The starting design was a 78-residue minibinder that laid two helices against a lipocalin-like domain-containing protein from Sphingobacterium. All structures and binding effects described here came from computation, not measurement.

Target sequence: MTSLKNEIVGSWKLLSYIEIPVGGDDYQFPLGQKPKGILILSPDGFMSVQIAVNTSSRYENEDRFSVSDSDLAARAKQYIAFSGTYTIDSEYSRVTYNIITSLHPNWEGEKQVRKMDFEKDIMYQKSVDPVLSGGQFVHVYMTWQRVHKTEEIEAESEEFSRGFGFL

Starting binder sequence: MEELISQEDFEELFDRFIWKFQAFRVKFRRGEASLEELKEFFERFLKKLKENGASEEDFDRVKRIMKSMLRQFEEEKQ

Co-folded model of the target and the binder:
């Protein structure tokens, strides 16, 4: 038995994040050309995602309460972070994120719907509804690669370990 | 005889083109793909758009995006 939920569950590493203005003829890398990120979708219907500019300067001050306002604002523009629950619409190959906690507070209590497709260990996602970004409505296009965890199982017990590949 | 693609069908082709381009960028960074392969992919997609009846405006829009993509790849080589 195969289901879209069985395909989406797991941990995913961001490969690409681009934005294209609705009806536009150019594309943008608002988080740089090599962003980093992790998306986790649990079997019991929870999700968490963080996406960030890969190259970021370290703060000069280790105390997070002593970092300048301008540095904090700059980093906030380089970061997407939210968590909540998710539901699947298998007929239309869509996932809906019901956002509970978000770095951008205006997303809390909102829904974001993604159109999906899969190719081996790659998941493709696109925003279904336009998103306001940089003064324009855009569609967001993302690619994700599944992460495997065989190393932790082997490190816990060499005698009992069989090595797990993809879960 | 209608040969023009619906907006919905064009959007489906466009979305898949963008996703394939994103996958190509990852392969290119890893040294697993070439600029010539990108140009061949572009040519195949333009042919597919014509065969599916894309409007001239949609076709020209895709060509402008492809030109921007190629320009950026040439800048990354430098």
């Amino acid at each position: 038995m195969t289901s879209l939920k069985n395909e989406i569950v797991g941990s995913w590493k961001l490969l690409s994040y681009i934005e294209i203005p609705v009806g536009g003829d150019d594309y943008q890398f608002p988080l740089g050309q090599k962003p980093k990120g992790i998306l986790i979708l649990s079997p019991d219907g929870f999700m968490s995602v963080q996406i960030a500019v890969n190259t970021s300067s370290r703060y000069e001050n280790e105390d997070r309460f002593s970092v300048s306002d301008s540095d904090l604002a700059a980093r906030a523009k380089q970061y997407i972070a939210f968590s909540g629950t998710y539901t699947i619409d298998s007929e239309y190959s869509r996932v809906t994120y019901n956002i509970i906690t978000s770095l951008h507070p205006n997303w809390e209590g909102e829904k974001q719907v993604r159109k999906m497709d899969f190719e081996k260990d790659i998941m493709y996602q696109k925003s279904v509804d336009p998103v306001l970004s940089g003064g324009q409505f855009v569609h967001v296009y993302m690619t994700w690669q599944r992460v495997h965890k065989t190393e932790e199982i082997e490190a816990e017990s060499e005698e009992f370990s069989r090595g797990f590949g993809f879960l | 005889m209608e040969e023009l693609i619906s907006q919905e069908d064009f959007e489906e082709l466009f979305d898949r083109f963008i996703w394939k381009f994103q996958a190509f960028r990852v392969k290119f960074r890893r040294g697993e793909a070439s600029l010539e392969e990108l140009k061949e992919f572009f040519e195949r997609f333009l042919k597919k758009l014509k065969e599916n009846g894309a409007s001239e405006e949609d076709f020209d829009r895709v060509k402008r995006i492809m030109k921007s993509m190629l320009r950026q790849f040439e800048e990354e080589k430098q």

Helix 1 of the binder lay across the target's strands. Its I18, W19 and Q22 gathered around target Y141, while its E12 and D15 formed salt bridges with target K115, and D15 also with K126. Helix 3, from binder R61 to Q72, followed the target loop running from G23 to Y27.

The first step combined V26A, R61I and I65V, and the binder's predicted engagement with the target was impaired. Binder A26 no longer reached target L15. I61 stayed against target G23 but lacked the arginine's contact with D25 and its hydrogen bond to the G24 backbone, while V65 met target G24 instead of D25. Binder K20 and R64 lost their salt bridges, although R71 gained one with target D26. A weaker hold around target D25 may have mattered, but no single replacement could be blamed, and the starting design was kept.

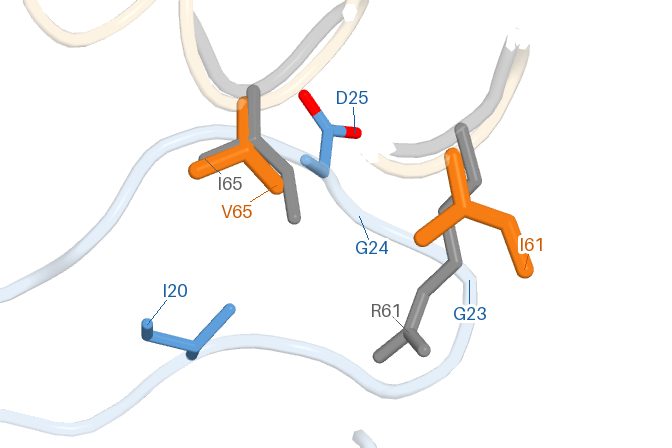
R61I and I65V near target I20, G23, G24 and D25, with the old binder laid onto the new pose, old side chains in gray, new ones in orange and target residues in blue. Throughout, dashed lines are the polar contacts of just the one model drawn; the text counts only contacts that most of the models share.

With S68K, in helix 3, the modelled grip on the target tightened. The serine had made a hydrogen bond to target D26. The lysine formed a salt bridge with D26, lay along both D26 and Y27, and hydrogen-bonded to the Y27 backbone. A long, positive side chain probably suited this acidic loop because it offered both an opposite charge and a nonpolar stem to rest on the tyrosine. S68K was carried forward.

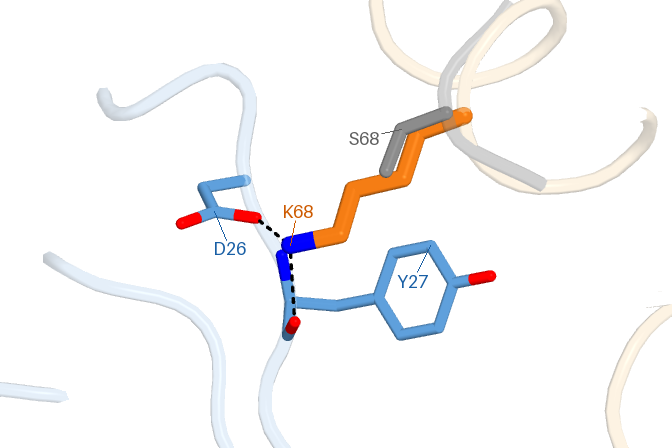
S68K beside target D26 and Y27.

The predicted bottom line on F21Y, in helix 1, was binding unaffected. The phenylalanine had rested against target Y27, whereas the tyrosine leaned on target I18. One contact seemed to have been traded for another of similar worth, and the replacement was not kept.

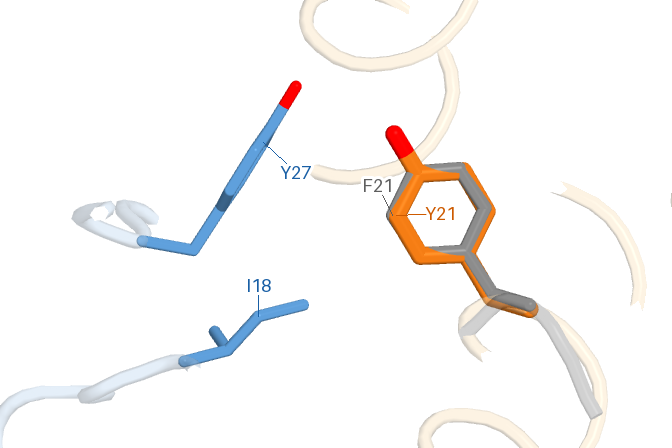
F21Y with target I18 and Y27.

R29H, farther along helix 1, seemed to leave computed affinity about where it was. The arginine had touched target K34, while the histidine found no steady partner, and binder R30 lost a hydrogen bond to target Q145. These contacts apparently contributed little. The best design so far was unchanged.

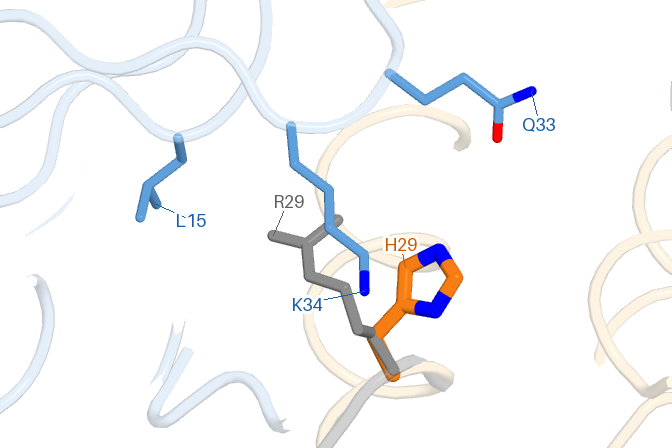
R29H near target L15, Q33 and K34.

When the binder took on R64A, in helix 3, its expected engagement was preserved. Alanine still touched target D25 but could not form the arginine's salt bridge with it. Surface salt bridges compete with water and often yield little net benefit, which may have been the case here. R64 stayed.

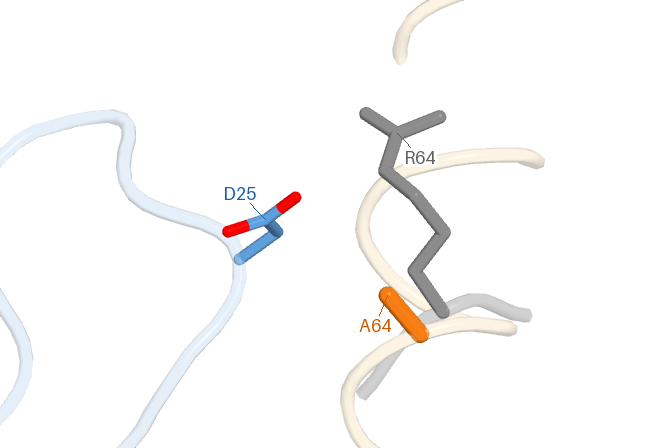
R64A beside target D25.

The modelled grip of the D15W variant loosened greatly. In helix 1, the aspartate had paired with target K115 and K126 and hydrogen-bonded to Y141. Tryptophan spread over those residues, as well as target M116 and D117, but made none of these polar bonds. Nearby, binder W19 lost its contact and hydrogen bond with target Q125, and binder I18 parted from target I18. The likely lesson was that added bulk could not substitute for a negative charge between lysines, especially when it disturbed its neighbours. D15 was retained.

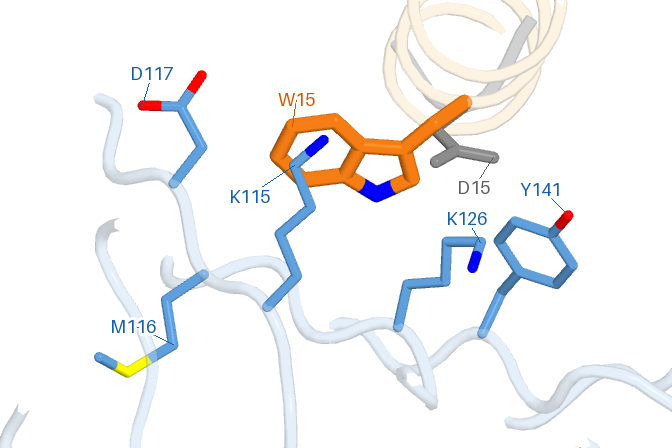
D15W among target K115, M116, D117, K126 and Y141.

For R29S, the prediction came down to essentially unchanged binding. Like histidine, the short serine gave up the contact with target K34, and the bond from binder R30 to target Q145 again disappeared. This supported the inference that position 29 needed neither length nor charge. The serine was not adopted.

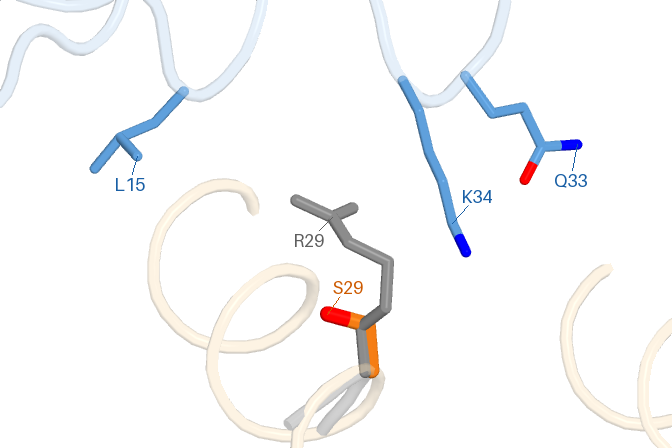
R29S near target L15, Q33 and K34.

A23M, in helix 1, appeared to leave predicted affinity higher. Alanine had only grazed target Y124, but methionine reached across L15, I122, Y124 and T143 on the target's strands. Its flexible, nonpolar side chain probably covered a largely hydrophobic patch that alanine had left open. A close approach of like charges, binder R30 and target K13, also disappeared. A23M joined S68K in the best design so far.

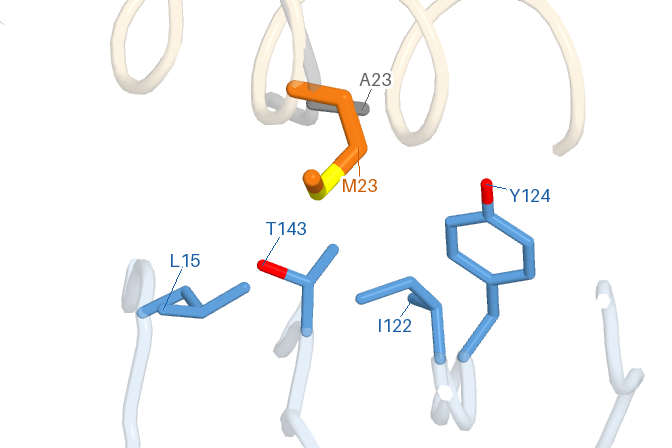
A23M with target L15, I122, Y124 and T143.

On this new background the binder took on R29H, and its computed engagement held steady. Here the arginine had been hydrogen-bonded to target Q33, and the histidine rested against K34 instead. The exchange looked roughly even, and R29 remained.

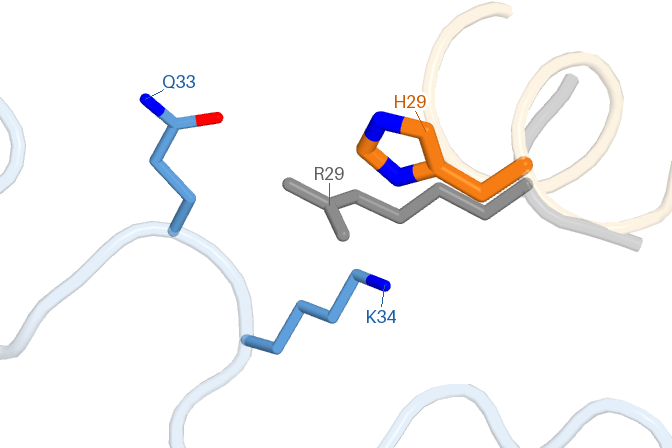
R29H beside target Q33 and K34.

With E2P, the predicted grip neither tightened nor loosened. Position 2 lay in a loop at the start of the binder, where neither glutamate nor proline made lasting contact with the target. That presumably explained the indifference, and E2 stayed.

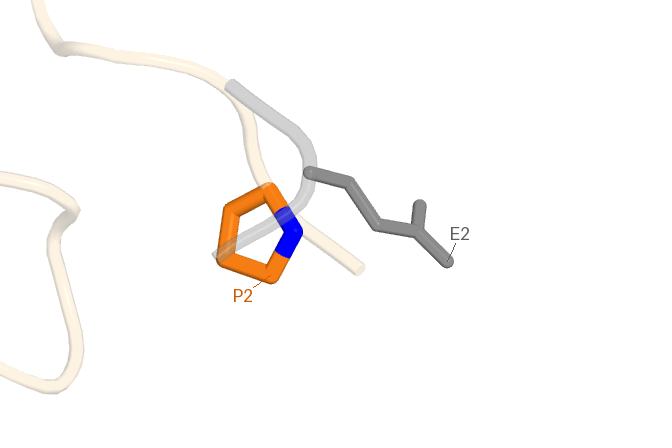
E2P, with the old binder laid onto the new pose and no target residue close enough to draw.

The next step returned to F21Y, now alongside M23, and the computed verdict was binding unaffected. Phenylalanine had sat against target Y27, while tyrosine only brushed it. Loosening this contact seemed to cost little, and the best design so far stood.

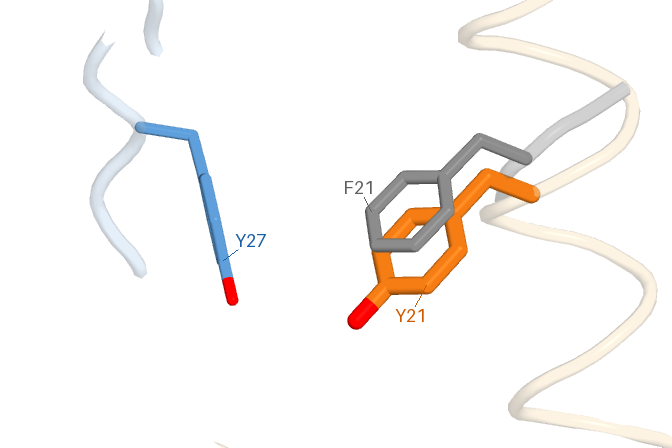
F21Y beside target Y27.

Together, F21Y, M69A and E76L seemed to raise the modelled affinity. Binder Y21 now both lay against target Y27 and hydrogen-bonded to it. In helix 3, the contact of M69 with that tyrosine gave way to a hydrogen bond from the backbone of A69, and binder I65 reached Y27 too. Binder E76 had only skimmed target Q33, and L76 had no steady partner, while binder R61 lost its contact with target D25. Removing the methionine's bulk may have let Y27 settle differently between the helices, but no replacement could be credited individually, and F21Y alone had made no clear difference. All three were carried forward.

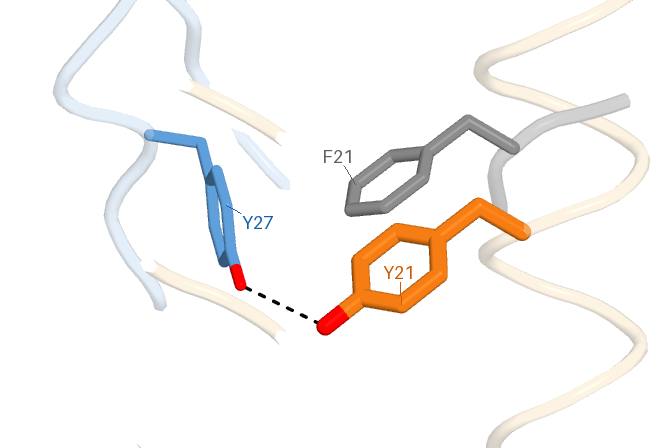
F21Y, as part of the combined replacement, with target Y27.

When this design took on R29H, its predicted engagement was preserved. Arginine and histidine both lay against target K34, so the interface hardly changed, and the arginine was kept.

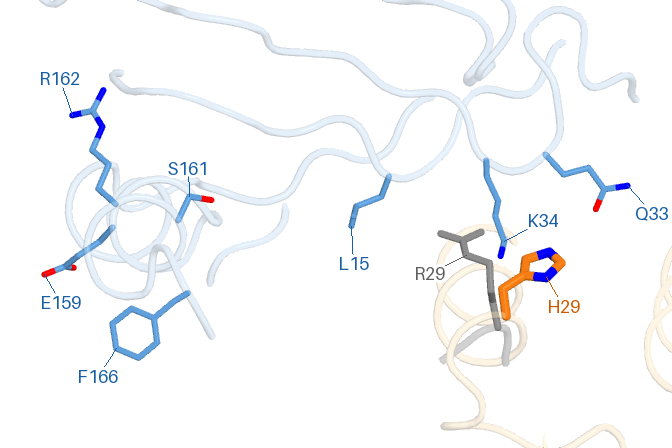
R29H with target residues including L15, Q33 and K34.

The computed grip of the Y21A variant was neither tighter nor looser. Alanine lost both the ring contact and the hydrogen bond with target Y27, so the contacts did not explain the result. It did suggest that the earlier combined gain did not depend on the binder's tyrosine. Y21 nevertheless remained, since alanine brought no advantage.

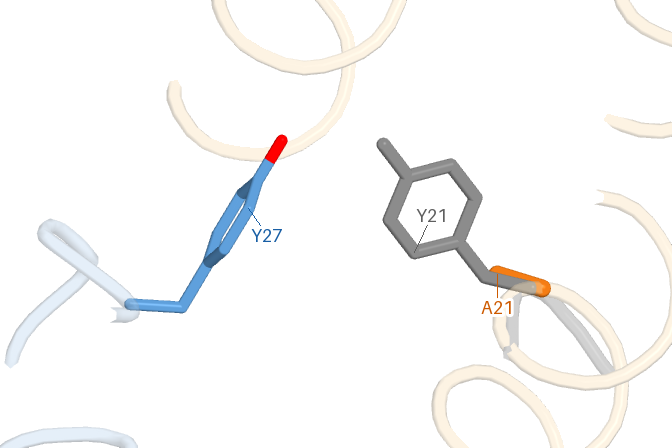
Y21A beside target Y27.

The bottom line on W19F, R25V and R29H, all in helix 1, was predicted binding about the same. Binder F19 kept the tryptophan's contacts with target Y124, Q125, K126 and Y141, but lost K115, D117 and the hydrogen bond to the Q125 backbone. V25 stayed against target F29 and touched Q33 without the arginine's hydrogen bond, while H29 bonded to Q33 and still met K34. Binder Y21 gained contact with target I18, and binder K20 lost its salt bridge to target E119. The changes may each have been minor or may have offset one another, and none was kept.

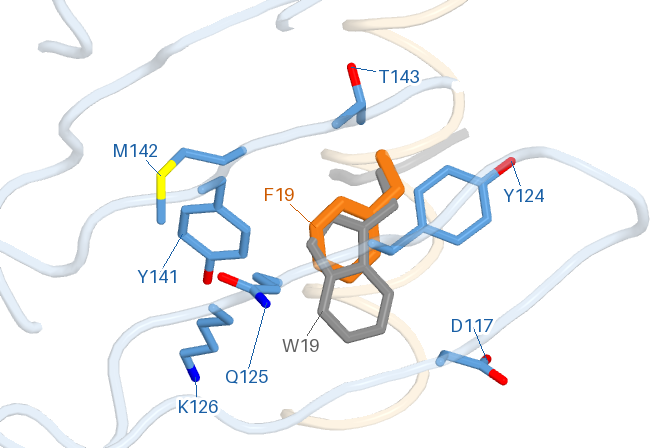
W19F among target D117, Y124, Q125, K126, Y141, M142 and T143.

The best design overall carried F21Y, A23M, S68K, M69A and E76L. It was predicted to bind far better than the starting design, and its interface was modelled with confidence.

Final binder sequence: MEELISQEDFEELFDRFIWKYQMFRVKFRRGEASLEELKEFFERFLKKLKENGASEEDFDRVKRIMKKALRQFEELKQ

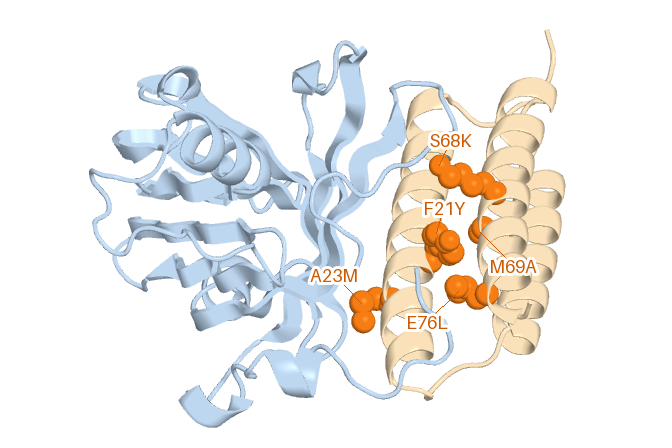
The whole final complex, with the target in pale blue, the binder in pale orange and side chains that differ from the start as orange spheres.

Along the target's strands, the predictions favored a small acidic side chain at binder position 15, between target K115 and K126, and a long nonpolar one at 23, over target L15, I122 and Y124. Binder I18, Q22 and an aromatic residue at 19 formed the contacts around target Y141, although none was tested alone. Along the target's loop, the predictions favored a long positive side chain at binder position 68, facing target D26, and a close fit around target Y27, obtained with alanine at 69 in the company of Y21 and L76. Binder positions 2, 21, 29 and 64 tolerated the single replacements tried. The changes to avoid, by these predictions, were trading the charge at 15 for aromatic bulk, and shortening 26 and 65 while also removing the arginine at 61.